Interviewer: The target is the bacterial 3-oxoacyl-[acyl-carrier-protein] reductase, and the binder is an 87-residue minibinder.

Target sequence: MTYNASKAAVISLSKSLAKELAPHNILVNSVAPGSTLFPGGSWDRRQRENPAQIAQFIKDELPLGRFGRPEEVAAAVVFLASQQASLVTGACVTVDGCQSRSLI

Starting binder sequence: RPPPGFGDDALVVLRLPPARPGASRRAWRRLVRRLLAAATPRSSNPVIDAIRRLARERGLEDIAVVRNPDLSPEEALRLFALDLRRR

Predicted structure:
Amino acid sequence: MTYNASKAAVISLSKSLAKELAPHNILVNSVAPGSTLFPGGSWDRRQRENPAQIAQFIKDELPLGRFGRPEEVAAAVVFLASQQASLVTGACVTVDGCQSRSLI
Amino acid sequence: RPPPGFGDDALVVLRLPPARPGASRRAWRRLVRRLLAAATPRSSNPVIDAIRRLARERGLEDIAVVRNPDLSPEEALRLFALDLRRR
């Protein structure tokens, strides 16, 4: 499954669930993180094993020039669960620093 | 190499209402329990840990997060549809 096809499936699921569950006052959204760095993770391991390759990956693939952090993804998730997002349902929020070239 | 971010870490976020007085709390708890069991990670995930910490700091107790590596979107939909029909 390509990245675009998988993302479309997640967006469709969020829409379907959101419509079905809205009468029960349940909101449903999706968050699609980009490459995220944390100790012991796959990017952390790759960076230790081949730092030149990872430096090139950052240059080529990450427009903000860095990996995301777990707390940056968490902030989006918690926002979607808050009262401030009470009209947001059926959405997919990409949190990847514009890593993906997909419009959605 | 695979695109980063989606297949391993995509999250479906549900904001659940608080249990209402007189509502079927048993049915609601079964739904939440099935979602959590289907999404239970086999390893620690610092993103999930950060979500729990920040939600606790903000007083958000009625949130469920379904992690994609252990549950496909289609599986999540089936669990919801099954639980809703039992009501």

Every structure and every binding outcome discussed here is computed, not measured, and may be mistaken. The first round pairs L77T with F80Y, both on the binder's third helix. How does it compare with the starting design?

Designer: The predicted effect is neutral, so the starting design remains the parent. Before the round, binder Leu77 rests against target Leu17, and binder Phe80 against target Leu21. Thr77 and Tyr80 both lose those greasy contacts and find no lasting replacements. That loss would suggest a weaker binder, yet the prediction barely moves, and the contacts don't explain why.

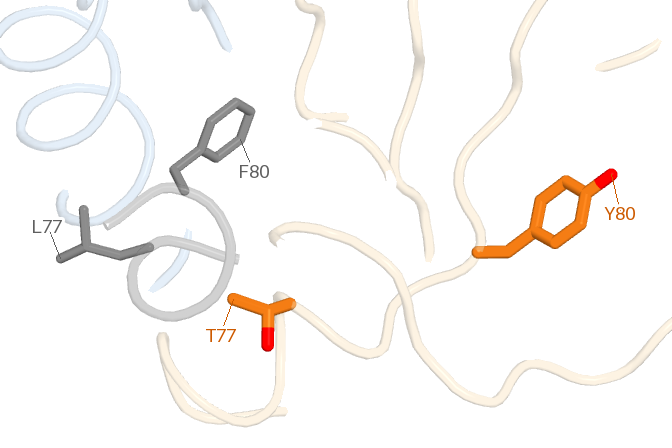
Close-up of L77T and F80Y, with the old side chains in gray and the new ones in orange; target residues, which would be blue, are too far away to be drawn. Throughout, dashed lines are the polar contacts of just the one model drawn; the text counts only contacts that most of the models share.

Interviewer: The next round goes to the binder's N-terminal loop, with P3E and F6M together. What does the calculation say?

Designer: It favors neither version, and the parent is kept. Pro3 only grazes target Tyr3, and Glu3 gives up even that. Phe6 lightly touches target Tyr3, Lys7 and Pro33; Met6 keeps Tyr3 and Pro33 but not Lys7. Elsewhere, binder Leu14 loses its contact with target Val28. My inference is that Met6 changes little because it is still hydrophobic, like the Phe it replaces.

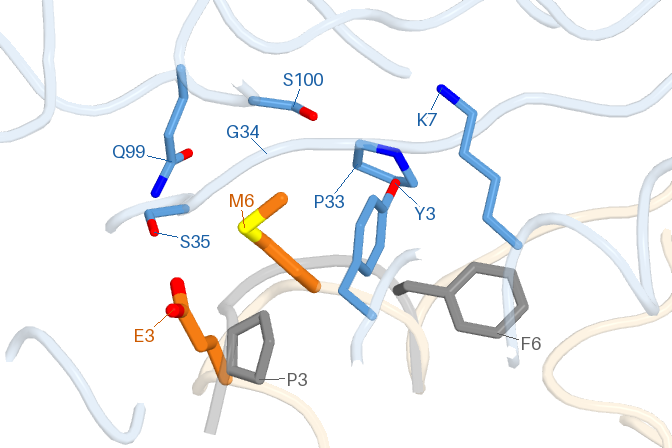
Close-up of P3E and F6M, with target Tyr3, Lys7 and Pro33 among the residues drawn.

Interviewer: Now the second helix: I51G and L54V in one round. In the parent, Ile51 lies against target Ala74 and Val77, and Leu54 against target Val78.

Designer: This is a poorer predicted binder, so the parent stays. The model doesn't settle on a reliable placement for the altered protein, so there are no new contacts worth reading. A likely reason is lost hydrophobic bulk: glycine has no side chain to offer Ala74 and Val77, and valine is smaller than leucine. The round can't say which change costs more.

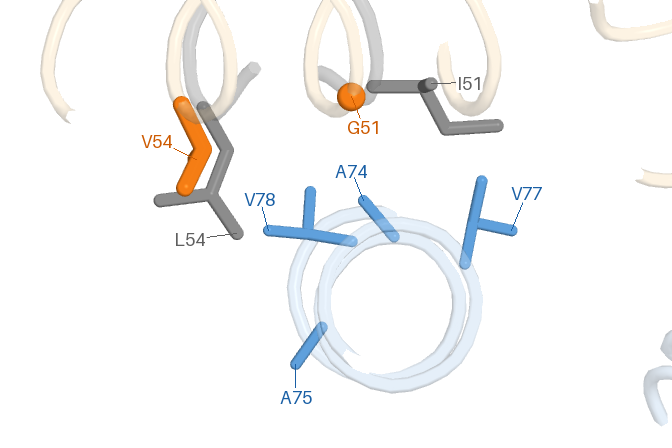
Close-up of I51G and L54V beside target Ala74, Ala75, Val77 and Val78.

Interviewer: Back to the N-terminal loop, with R1K and F6L.

Designer: The calculation sees no real difference, and the parent is unchanged. Arg1 and Lys1 are both positively charged, and each makes only a slight contact with target Phe57. Leu6 settles more firmly against target Tyr3 but drops the light touches on Lys7 and Pro33. The like-for-like character of both swaps probably accounts for the flat result.

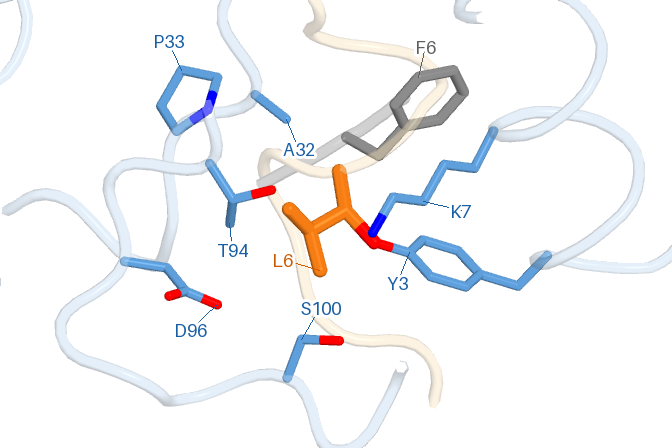
Close-up of F6L, with target Tyr3, Lys7 and Pro33 among the residues drawn.

Interviewer: R15Y comes next, on the binder's first strand, together with N68S in the loop before the third helix. Arg15 contacts target Leu27, Ala81 and Gln83, including a hydrogen bond to Gln83. Asn68 has no lasting contact.

Designer: The pair is a better predicted binder and becomes the new parent. Tyr15 keeps the backbone pairing with target Leu27 and lies against Leu27, Ala81 and Ser82, while the hydrogen bond to Gln83 disappears. Ser68 now meets target Val10. Further off, binder Phe6 rests on target Pro33, binder Leu11 on target Val31, and the backbone of binder Gly7 bonds to target Lys7. An aromatic ring may suit the nonpolar surface of Leu27 and Ala81 better than a charged chain, but the gain belongs to the pair.

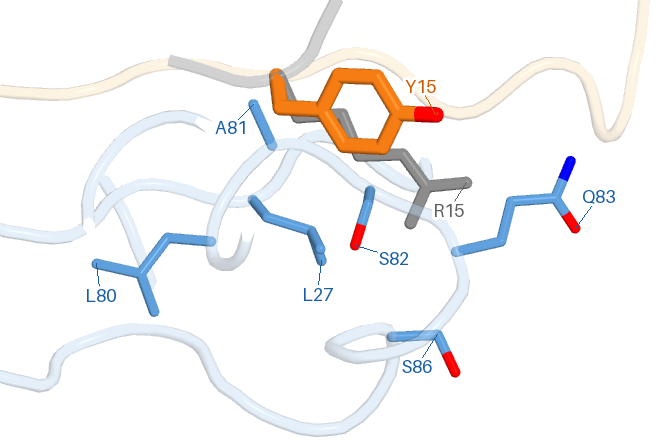
Close-up of R15Y, with target Leu27, Ala81, Ser82 and Gln83 among the residues drawn.

Interviewer: With Tyr15 and Ser68 in the parent, the neighboring loop position gets a single change, P69A. Pro69 makes no lasting contact with the target.

Designer: It is favored by the calculation, and P69A is carried forward. Ala69 doesn't touch the target either, so any benefit must be indirect. The predicted placement shifts: binder Leu84 gains a contact with target Leu17, while binder Leu11 loses Val31 and binder Pro17 loses Leu27. Proline restricts the backbone more than alanine does, so extra freedom in this loop may help the binder settle. That is an inference, but the gain itself comes from this change alone.

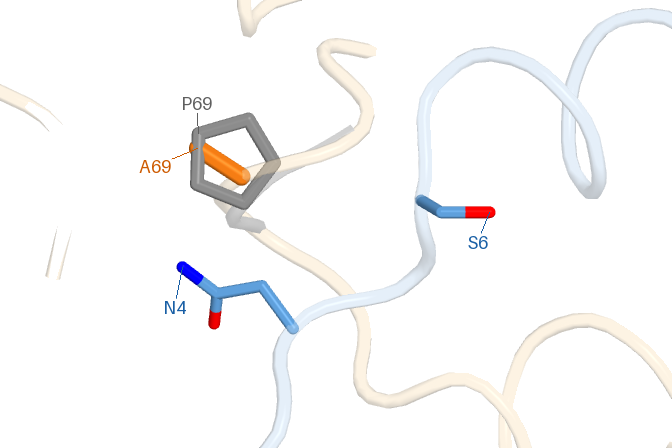
Close-up of P69A, with target Asn4 and Ser6 drawn.

Interviewer: Two positions facing the target's Pro70–Val78 helix change next: P46V at the second helix and L60W in the loop after it.

Designer: The predicted effect is strongly negative, and the parent stands. Yet the direct contacts look respectable. Val46 holds on to target Phe38 and adds Pro70, and Trp60 lies against Val78 and Ser82, where Leu60 only grazed Val78 and Ala81. What goes missing is binder Ala50 against Pro70 and binder Leu84 against Leu17. Those losses seem too small for so large a drop, so the contacts leave it unexplained, and the blame can't be divided.

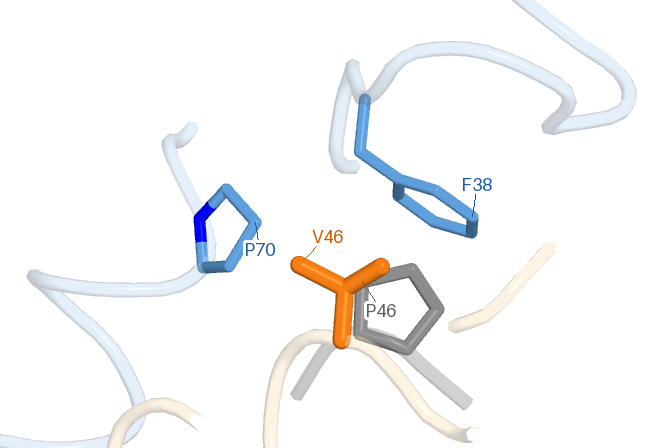
Close-up of P46V beside target Phe38 and Pro70.

Interviewer: On the first strand, L11Y and Y15L are tried together. That puts a tyrosine at one end and takes one away at the other.

Designer: The result is level with the parent, which remains in place. Leu11 shares a backbone pairing with target Val31; Tyr11 loses it and only skims Ser30, Val31 and Pro33. Leu15 keeps the backbone pairing with target Leu27 but loses the side-chain contacts Tyr15 makes with Leu27, Ala81 and Ser82. Binder Leu60 gains Ala81. Given those losses a decline would be no surprise, and the contacts don't show what compensates.

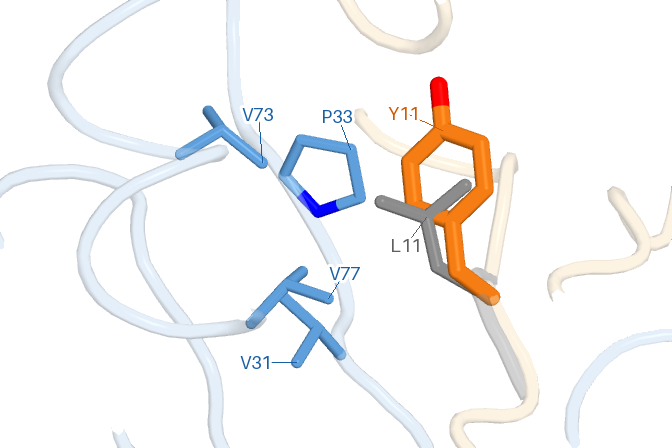
Close-up of L11Y, with target Val31, Pro33, Val73 and Val77 drawn.

Interviewer: The next round combines L16I, just past the first strand, with V65N on the second strand. Leu16 sits against target Ile26, and Val65 brushes target Val77.

Designer: It is disfavored by the calculation, and the parent is retained. Neither Ile16 nor Asn65 keeps a lasting target contact. The placement also shifts, costing binder Ser68 its contact with target Val10 and binder Leu84 its contacts with Leu17 and Leu21. Asparagine is polar and a poor match for Val77, which may contribute, but the two changes aren't separated.

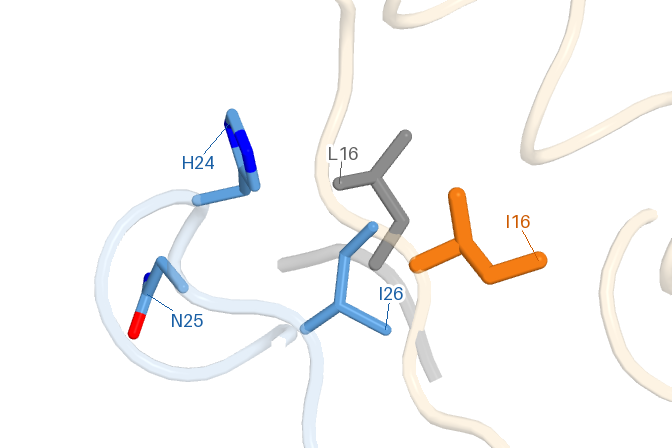
Close-up of L16I beside target His24, Asn25 and Ile26.

Interviewer: V12M, in the middle of the first strand, is now paired with W28V on the first helix. Val12 makes only light contacts, and Trp28 rests on target Ile26.

Designer: The prediction is essentially unchanged, so neither change is adopted. Met12 reaches target Ser14, Leu17 and Val28 more firmly than Val12 does. Val28 on the binder leaves Ile26 and meets target His24 instead. Binder Ala10 gains Lys7, while binder Leu84 loses Leu17, Glu20 and Leu21. Gains and losses may cancel out, with methionine's longer hydrophobic chain on the credit side.

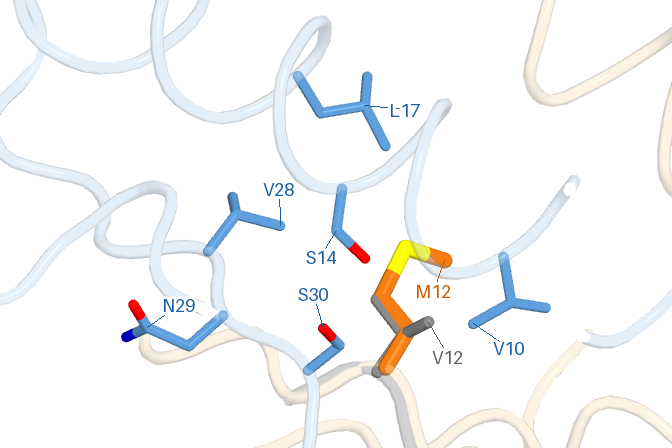
Close-up of V12M, with target Val10, Ser14, Leu17 and Val28 among the residues drawn.

Interviewer: L54V returns, this time alone. In the current parent, Leu54 touches target Ala75 and Val78.

Designer: It makes a poorer predicted binder, and Leu54 stays. Val54 still reaches Val78 but loses Ala75. The placement moves, bringing a hydrogen bond from binder Asp9 to target Tyr3 and a contact between binder Arg58 and target Val78, but these don't rescue the prediction. The simplest inference is that valine is too small to cover what leucine covers.

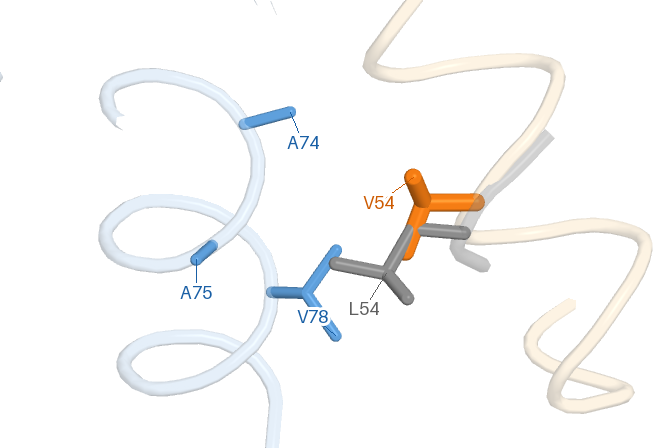
Close-up of L54V beside target Ala74, Ala75 and Val78.

Interviewer: Two more first-strand changes arrive as a pair, L11P and V13T. In the parent, both residues pair through their backbones, with target Val31 and Asn29 respectively.

Designer: The predicted effect is negative, and the parent is kept. Pro11 loses the pairing with Val31 and makes only light contacts. Thr13 pairs with Val31 instead of Asn29, and its side chain no longer meets target Val77. Binder Val12 gains Lys7 and Ile11, and binder Leu14 gains Ser14, but Leu84 loses its helix contacts. Threonine is more polar than valine, which may suit Val77 less well; the round doesn't isolate that.

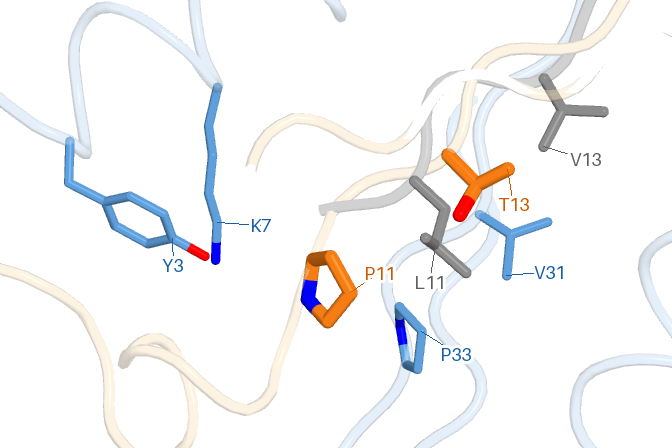
Close-up of L11P and V13T, with target Tyr3, Lys7, Val31 and Pro33 drawn.

Interviewer: P4F in the N-terminal loop joins W28D on the first helix. Pro4 has no lasting contact, and Trp28 still lies on target Ile26.

Designer: The calculation puts it on a par with the parent, which doesn't change. Phe4 just reaches target Phe38, and Asp28 makes no lasting contact. After a shift in placement, binder Val32 takes up a position against Ile26, which may make up for the missing tryptophan. Binder Pro17 gains Leu27 and Arg58 gains Val78, while Leu54 loses Ala75 and Leu84 loses Leu17.

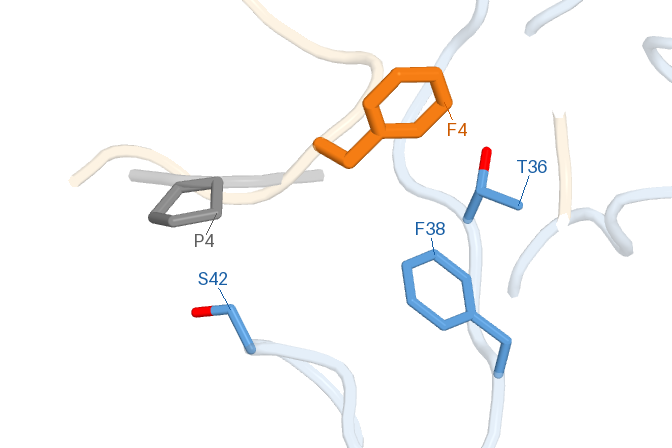
Close-up of P4F beside target Thr36, Phe38 and Ser42.

Interviewer: Ile51 is revisited with a much larger residue, I51W, alongside L77Y on the third helix. Leu77 now contacts target Leu13.

Designer: This pair is strongly disfavored by the calculation, so the parent survives. The model gives no trustworthy placement, and the new contacts can't be read. Tryptophan is far bulkier than isoleucine and may not fit beside Ala74 and Val77, although L77Y could share the blame.

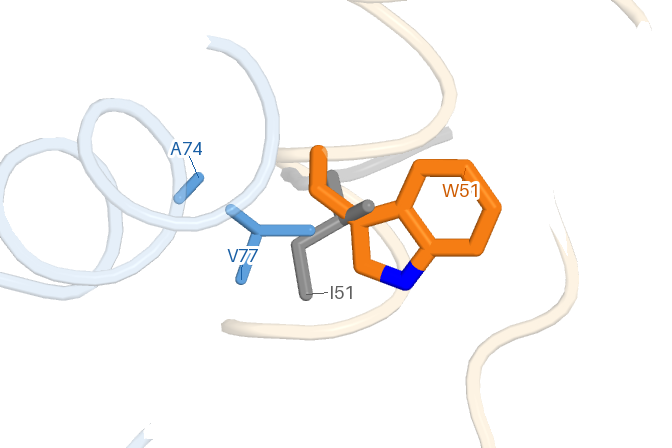
Close-up of I51W beside target Ala74 and Val77.

Interviewer: And the same position with a single polar change, I51H?

Designer: The predicted effect is again strongly negative, and Ile51 remains. Once more there is no dependable placement to interpret. Here the loss belongs to one change. Histidine is more polar than isoleucine, a plausible mismatch for the nonpolar Ala74 and Val77.

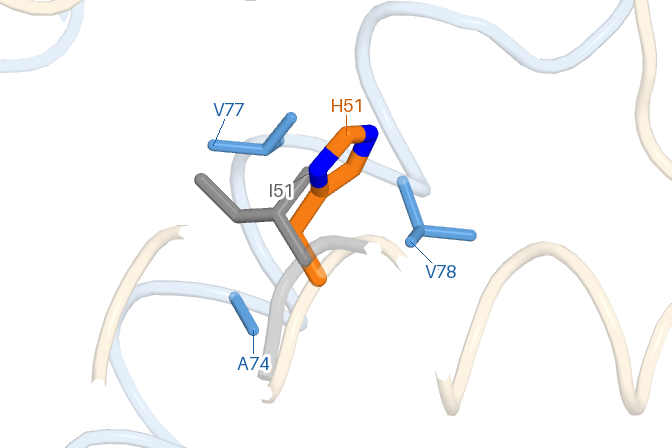
Close-up of I51H beside target Ala74, Val77 and Val78.

Interviewer: V12M comes back with a different partner, R20Q, in the loop before the first helix. Arg20 makes no lasting contact in the parent.

Designer: It is a far better predicted binder, and both changes enter the parent. Met12 lies against target Val10, Leu13, Ser14, Leu17 and Val28, where Val12 made only light contacts. Gln20 lightly touches His24 and Asn25. The side chain of binder Ser24 gains a hydrogen bond to the backbone of target His24, binder Ala10 meets Lys7, and binder Pro18 meets Gln83. Leu84 loses Leu17 and Glu20. Methionine's reach into a largely hydrophobic patch probably helps, but V12M was neutral beside W28V, so it can't claim the whole gain.

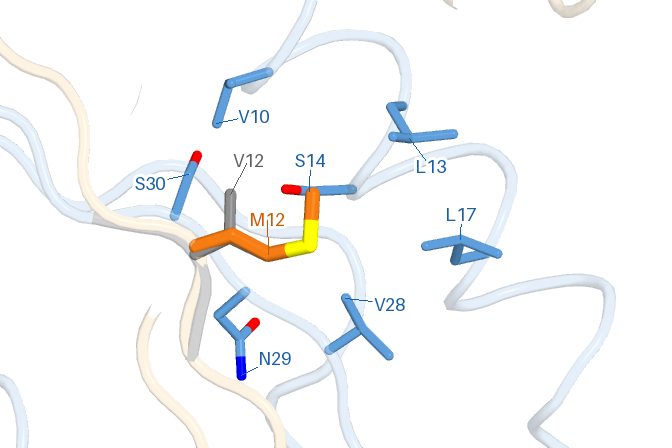
Close-up of V12M, with target Val10, Leu13, Ser14, Leu17 and Val28 among the residues drawn.

Interviewer: Which design stands as the overall best?

Designer: This one, carrying V12M, R15Y, R20Q, N68S and P69A, with a large predicted improvement over the start.

Final binder sequence: RPPPGFGDDALMVLYLPPAQPGASRRAWRRLVRRLLAAATPRSSNPVIDAIRRLARERGLEDIAVVRSADLSPEEALRLFALDLRRR

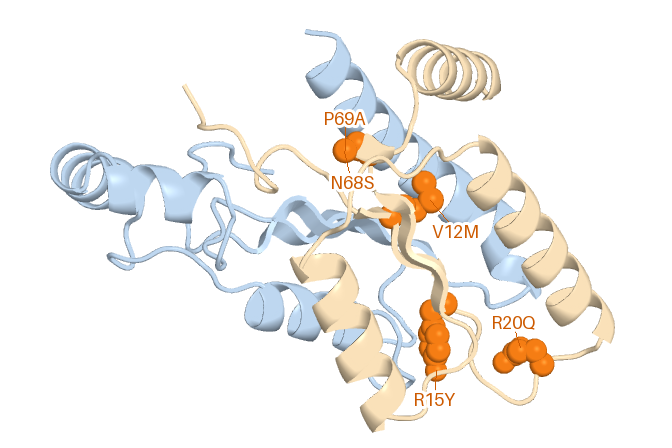
The whole final complex, with the target in pale blue, the binder in pale orange and the side chains that differ from the start as orange spheres.

Interviewer: What does this target want from a binder?

Designer: The predictions favor a hydrophobic second helix against the target's Pro70–Val78 helix. Position 51 needs a mid-sized greasy residue: isoleucine outperforms histidine alone, and glycine and tryptophan in pairs. Position 54 wants leucine's full size, since valine alone is worse. Pro46 and Leu60 are best left as they are, though which matters more is unresolved.

The first strand should keep its backbone pairing along target Leu27–Val31. Val13 suits Val77, and a long, flexible hydrophobic residue at position 12 looks promising, particularly with Gln20. Tyrosine at 15 is favored alongside Ser68, but leucine there is neutral when paired with L11Y, so it isn't essential. Leu16 and Val65 are safer kept, because changing them together hurts.

Alanine at 69 is a gain in its own right, without touching the target. The N-terminal loop and position 28 tolerate the paired changes tried, so they offer room to explore. Above all, avoid polar, missing or oversized side chains at position 51, and avoid trimming position 54.